Interviewer: What surface does this minibinder cover on its target, a phasin family protein from Sphingomonas?

Designer: A long, mostly helical one, with hydrophobic patches among polar and charged side chains. The structures and every effect on binding are computed, not measured.

Interviewer: Here is the target: MVDINEFANKAKEAFDEKIADPARKAHLKFVEGGSNLGLRMLDQAESNTREAFAAMRQVASAQDLSQVMKIQGDFIREQSNRSVNQAREIGELIMKFGREVVTPTKEE

And the starting binder: PSEEEKLSMDPEELERRARESMLEINIKQTITALIALVRMGAPESLINRAIRILRRLGVSPSDIEQVLRIAA

Structure prediction before any mutation:
Amino acid sequence: MVDINEFANKAKEAFDEKIADPARKAHLKFVEGGSNLGLRMLDQAESNTREAFAAMRQVASAQDLSQVMKIQGDFIREQSNRSVNQAREIGELIMKFGREVVTPTKEE
Amino acid sequence: PSEEEKLSMDPEELERRARESMLEINIKQTITALIALVRMGAPESLINRAIRILRRLGVSPSDIEQVLRIAA
């Protein structure tokens, strides 16, 4: 059971520390067209939702309790791995965006 | 808790718990995305898409409103 308030507060704090704070320290300005980052996050959420419902369909078709536990375990492991990769993707987008804003001049 | 104990559980209860566990991770990730969208000033169309995902995952409108207040 998810405690929505507790989790949302922690997620906001993490977002500020991991994404907003580094952008501010680098004197980056969030461009109003920052929808690329938001779109990527939404695409990730939609993909995760599809995988979750696919796993639930597998559970509904399972022949015994052992199969249910295997499907659940495999899904949790896969989702955890996806979460790590998705967080890395978001971080890379933030860093790429920052480089484009402060790209060095020709005097390298 | 043993393998035999789990096999003696009500199959409907075990299936329900498996679904809840699968949804919990997805709910958390979707809330994270919603907070990020709001704090970055994303268009309402993207914010509404995230809200629709949470509704499909069974998150109540009042809980979604609270997440939006926190993200503001």
């Amino acid at each position: 059971m998810v405690d929505i308030n507790e989790f949302a507060n922690k997620a906001k704090e993490a977002f500020d520390e991991k994404i907003a704070d580094p952008a501010r320290k680098a004197h980056l300005k969030f461009v109003e067209g920052g929808s690329n980052l938001g779109l990527r996050m939404l695409d990730q959420a939609e993909s995760n939702t599809r995988e979750a419902f696919a796993a639930m369909r597998q559970v509904a078709s399972a022949q015994d309790l052992s199969q249910v536990m295997k499907i659940q375990g495999d899904f949790i492991r896969e989702q955890s791995n996806r979460s790590v990769n998705q967080a890395r993707e978001i971080g890379e987008l933030i860093m790429k965006f920052g480089r484009e804003v402060v790209t060095p001049t020709k005097e390298e | 808790p043993s393998e035999e104990e789990k096999l003696s559980m009500d199959p409907e209860e075990l299936e329900r718990r498996a679904r809840e566990s699968m949804l919990e991770i997805n709910i958390k990730q979707t809330i994270t995305a919603l907070i990020a969208l709001v704090r970055m000033g994303a268009p309402e169309s993207l914010i509404n898409r995230a809200i629709r995902i949470l509704r499909r995952l069974g998150v109540s409108p009042s809980d979604i409103e609270q997440v939006l207040r926190i993200a503001a």

Does the binder get worse with Glu24 to Gly and Ile31 to Met together?

Designer: No, it is predicted to bind about the same, so neither mutation stays. In the binder's second helix, Gly24 gives up contact with target Val2, while Met31 retains target Ile4 and Phe7 but loses Ala8.

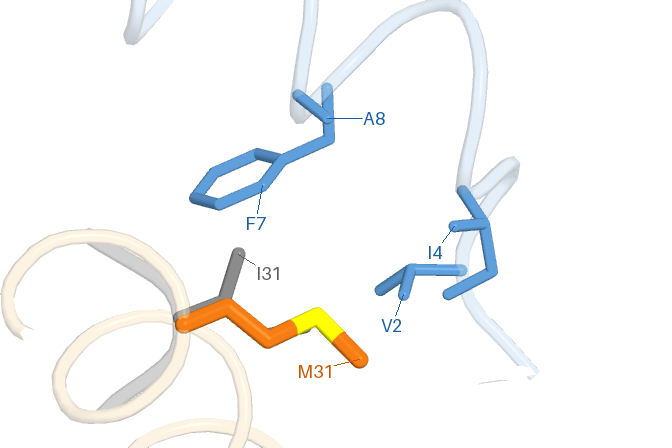
Ile31 to Met near target Val2, Ile4, Phe7 and Ala8, with the old side chain gray, the new one orange and target residues blue. Dashes in these pictures mark polar contacts in a single prediction; the description keeps to bonds found in a majority of the models.

Interviewer: Would the Arg56 to Gly variant outcompete the starting design?

Designer: No, it would plausibly lose, and its predicted placement is uncertain. Arg56, in the third helix, only grazes target Thr49 and Phe53, so the cost may come from glycine loosening the helix.

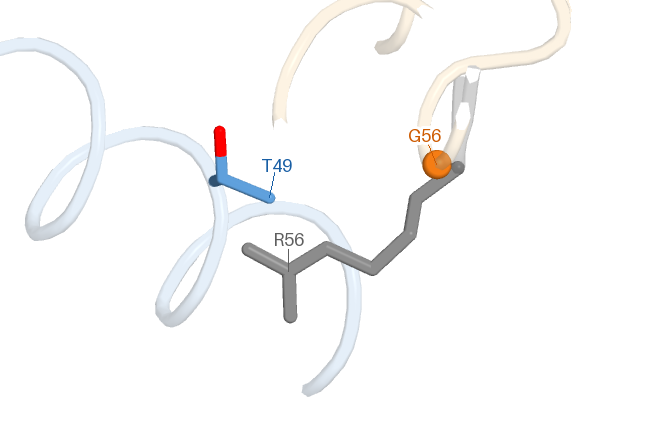
Arg56 to Gly near target Thr49.

Interviewer: Ala18 to Val with Met22 to Ile: keep or toss?

Designer: Keep; predicted binding improves, making this the current lead. Both sit in the second helix. Val18 adds target Val68 to the existing Gln72 contact. Ile22 trades target Ile71 and Gln72 for Ala52, retaining Ala55, Met56 and Phe75. Branched hydrophobic side chains may fit this greasy patch well, but neither mutation can be credited alone.

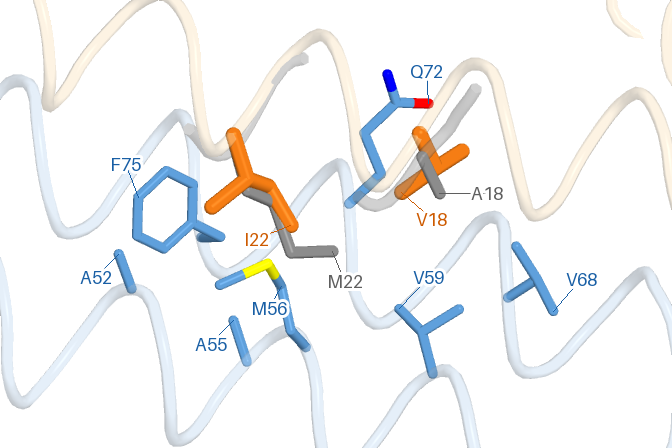
Ala18 to Val and Met22 to Ile among target Ala52, Ala55, Met56, Val59, Val68, Gln72 and Phe75.

Interviewer: Should I prioritize Ile25 to Leu with Arg49 to Tyr?

Designer: No, predicted binding falls sharply, with no reliable placement. Ile25, in the second helix, brushes target Phe75 and Gln79. Arg49, in the third, rests on target Leu42 and forms a salt bridge with Glu46. Tyrosine lacks that charge, though either mutation could be responsible.

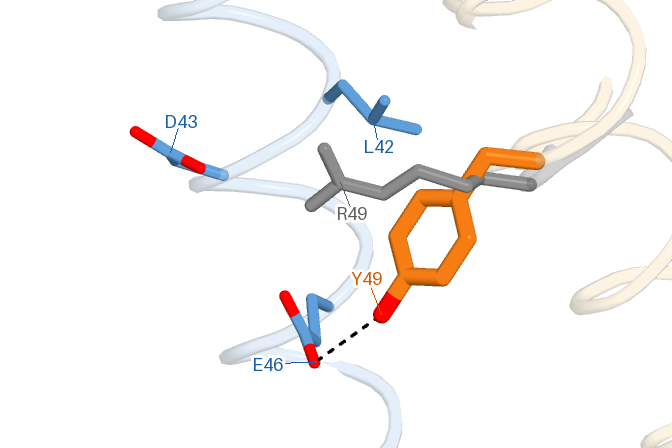
Arg49 to Tyr near target Leu42, Asp43 and Glu46.

Interviewer: If Ala33 to Gly were the only difference from the current lead, would binding stay the same?

Designer: No, it is predicted to decrease. Ala33, in the second helix, lightly touches target Met41 and Ala45; glycine just reaches Met41. Removing the methyl probably costs both packing and helix stability.

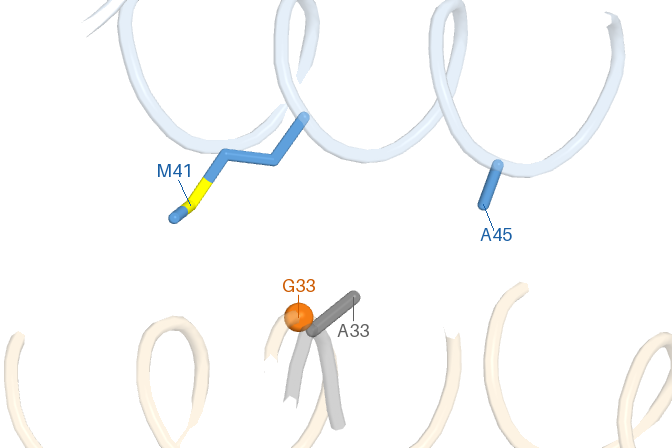
Ala33 to Gly near target Met41 and Ala45.

Interviewer: Is the binder worse after Val18 to Thr?

Designer: Yes, it is expected to bind worse. Threonine still meets target Val68 and Gln72, but replaces a methyl with a hydroxyl, which presumably suits this hydrophobic spot less.

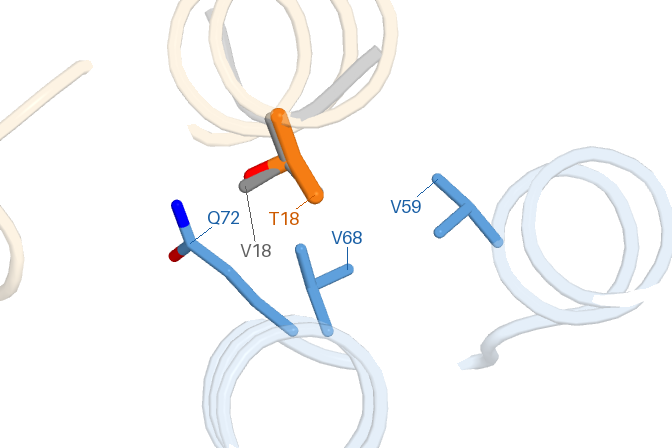
Val18 to Thr near target Val59, Val68 and Gln72.

Interviewer: Would Arg39 to Ser outcompete the current lead?

Designer: Plausibly not; they look evenly matched in the prediction, so arginine stays. In the second helix, Arg39 lies against target Phe15 and pairs with Asp16, but sits near positively charged Lys12. Serine retains Phe15 and hydrogen bonds to Lys12, perhaps offsetting the lost salt bridge.

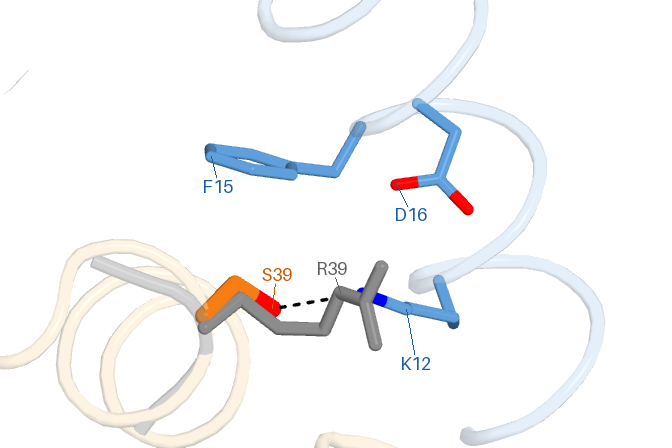
Arg39 to Ser near target Lys12, Phe15 and Asp16.

Interviewer: Keep or toss Glu15 to Gln?

Designer: Keep; modelled binding improves, and it joins the current lead. This second-helix residue still rests on target Val59 and now hydrogen bonds to its backbone. Glutamine's amide can donate a hydrogen bond, which charged glutamate cannot.

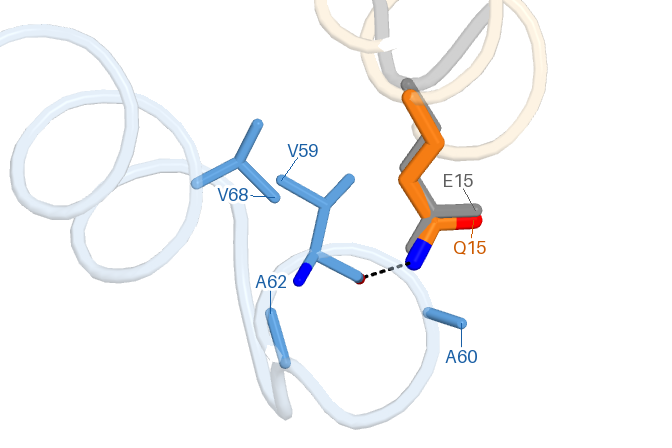
Glu15 to Gln near target Val59, Ala60, Ala62 and Val68.

Interviewer: Does Leu46 to Lys deserve priority?

Designer: No, predicted binding falls. Both side chains reach from the third helix to target Leu39 and Leu42, so the likely problem is a charge beside those leucines.

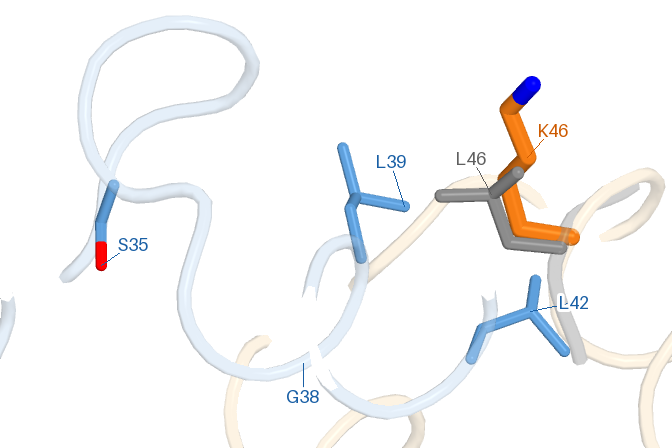
Leu46 to Lys near target Ser35, Gly38, Leu39 and Leu42.

Interviewer: Would binding remain the same with Leu46 to Gln alone?

Designer: No, it is computed to increase, so this becomes the current lead. Uncharged glutamine retains target Leu39 and Leu42, and binder Leu37 gains contact with Leu42. Those small differences don't clearly explain the gain.

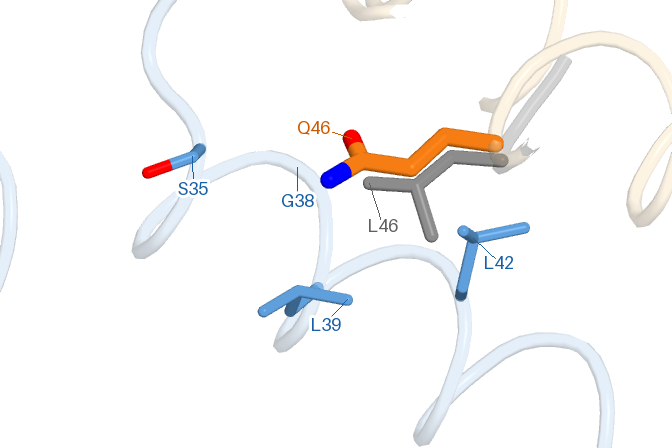
Leu46 to Gln near target Ser35, Gly38, Leu39 and Leu42.

Interviewer: Does reverting Gln15 to Glu make a worse binder?

Designer: Yes, predicted binding is worse. Glutamate still touches target Val59, but the backbone hydrogen bond disappears, supporting the idea that the donor matters.

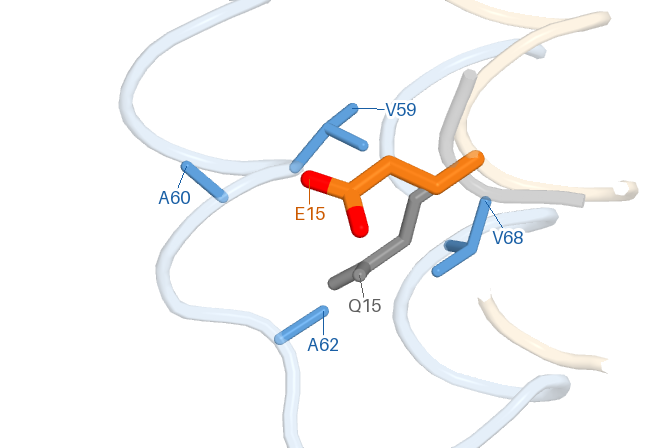
Gln15 to Glu near target Val59, Ala60, Ala62 and Val68.

Interviewer: Could Leu37 to Tyr outcompete the current lead?

Designer: No, it is predicted to lose badly, with no dependable binding position. Leu37, in the second helix, nestles against target Gly38 and Leu42. The shallow hollow over a glycine may be too small for tyrosine's ring.

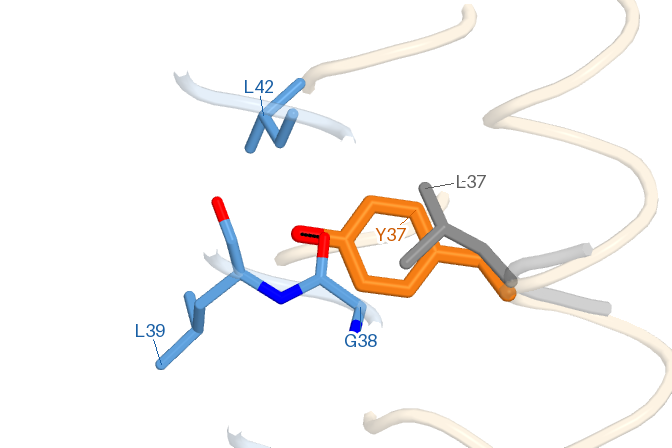
Leu37 to Tyr near target Gly38, Leu39 and Leu42.

Interviewer: And Arg49 to Trp, keep or toss?

Designer: Toss; predicted binding worsens greatly. Tryptophan contacts target Leu42 and even hydrogen bonds to Glu46, but the salt bridge is gone. With the tyrosine variant, this suggests the acidic patch prefers a flexible positive side chain to a ring.

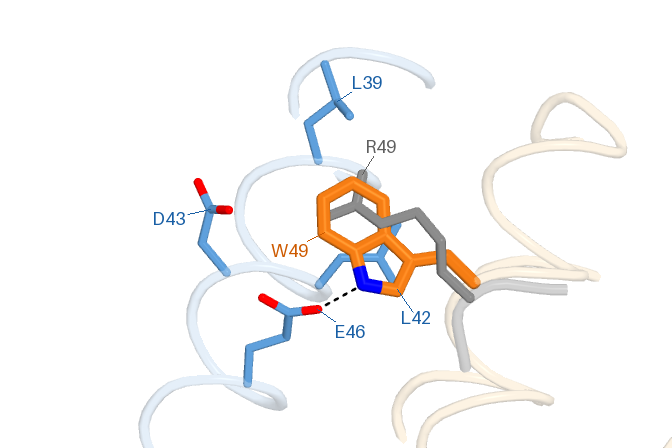
Arg49 to Trp near target Leu39, Leu42, Asp43 and Glu46.

Interviewer: Should I prioritize Ala33 to Val?

Designer: Yes, predicted binding rises, and it enters the current lead. Valine sits firmly against target Met41, which alanine only skims. The order of glycine, alanine and valine suggests that filling this space helps.

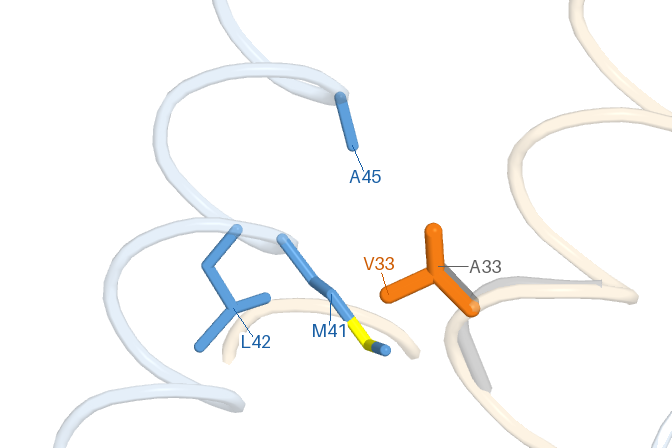
Ala33 to Val near target Met41, Leu42 and Ala45.

Interviewer: With only Arg39 to Leu, would binding be unchanged?

Designer: No, it is expected to decrease. Leucine touches target Lys12 and Phe15 but loses the Asp16 salt bridge. Unlike serine, it offers no hydrogen bond in exchange, so a polar group may be what counts.

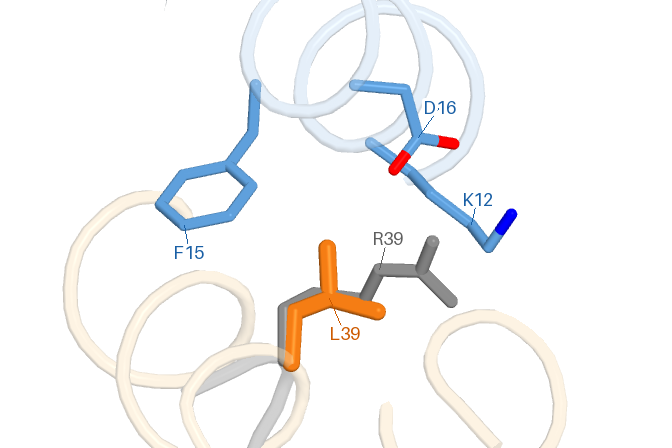
Arg39 to Leu near target Lys12, Phe15 and Asp16.

Interviewer: Is the binder worse after returning Gln46 to Leu?

Designer: No, predicted binding is about the same, and glutamine stays. Both contact target Gly38, Leu39 and Leu42. In the current lead, glutamine also hydrogen bonds to target Ser35, yet losing that costs little. Its earlier advantage may be modest or depend on the surrounding residues.

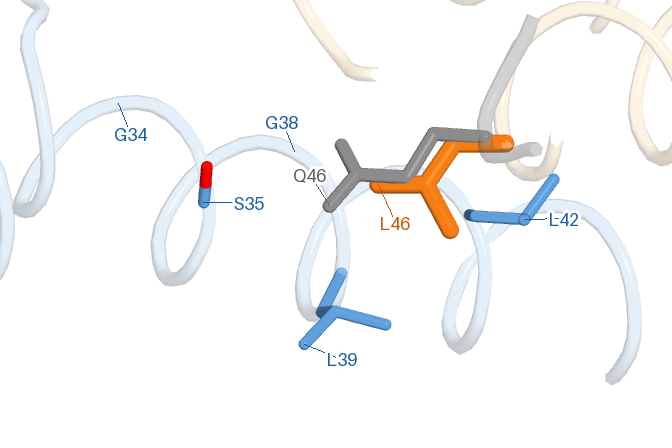
Gln46 to Leu near target Gly34, Ser35, Gly38, Leu39 and Leu42.

Interviewer: Would Lys6 to Phe with Glu24 to Asp outcompete the current lead?

Designer: Plausibly not; the prediction has them level, so neither is kept. In the first helix, position 6 exchanges a hydrogen bond to target Gln72 for contact with Met69. Asp24 retains target Val2 and adds Met1. Their separate effects are unknown.

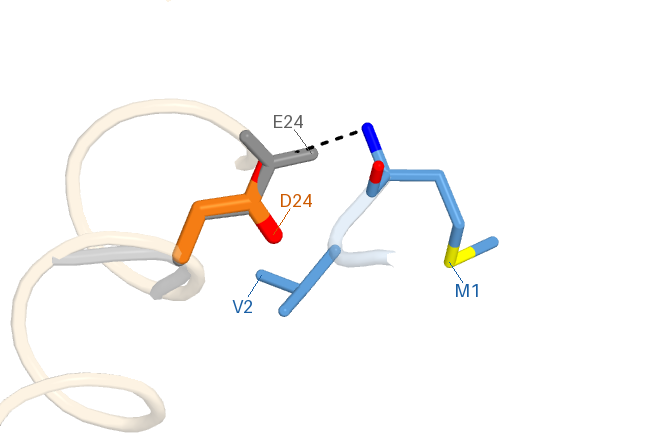
Glu24 to Asp near target Met1 and Val2.

Interviewer: Keep or toss Ile27 to Asp?

Designer: Toss; modelled binding is far worse. Ile27, in the second helix, grazes target Val2 and Ile4, while aspartate just brushes Met1. Binder Ile31 and Ile35 also lose target Ala8 and Ala11, respectively. A charge here may disturb the hydrophobic patch or the binder's own fold.

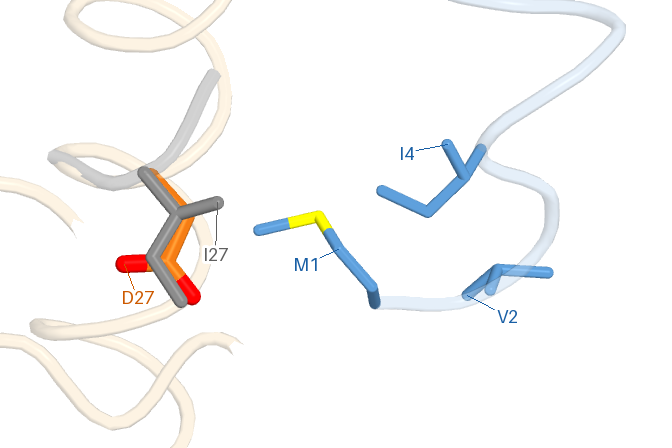
Ile27 to Asp near target Met1, Val2 and Ile4.

Interviewer: Which design comes out best overall?

Designer: The one carrying Glu15 to Gln, Ala18 to Val, Met22 to Ile, Ala33 to Val and Leu46 to Gln. It is predicted to bind far better than the start, with a confidently modelled interface.

Its sequence is: PSEEEKLSMDPEELQRRVRESILEINIKQTITVLIALVRMGAPESQINRAIRILRRLGVSPSDIEQVLRIAA

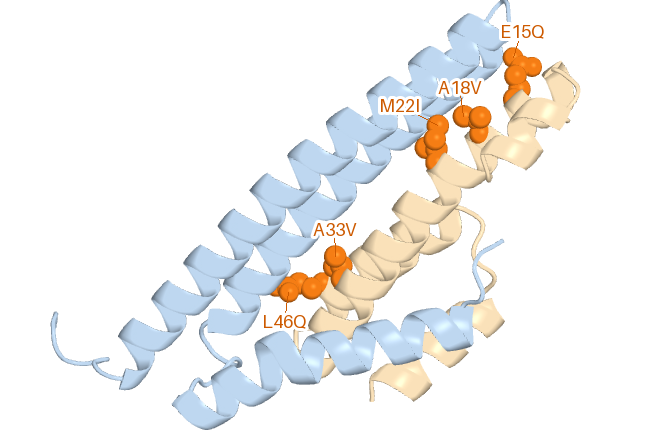
The final complex, with the target pale blue, the binder pale orange and side chains that differ from the start as orange spheres.

Interviewer: What does this target want from a binder?

Designer: The predictions favor a largely hydrophobic face on the second helix. Binder Val18 covers target Val68, Ile22 meets Met56 and Phe75, Val33 meets Met41, and Leu37 fits over Gly38 and Leu42. Binder Ile31, Ile35 and the fourth helix cover the target's first helix.

Around that face, they favor a hydrogen bond donor at binder position 15 for the target's Val59 backbone, arginine at 49 for target Asp43 and Glu46, a polar side chain at 39, and uncharged glutamine or leucine at 46. They disfavor aromatic rings at binder positions 37 and 49, glycine at 33 and 56, threonine at 18, lysine at 46 and aspartate at 27.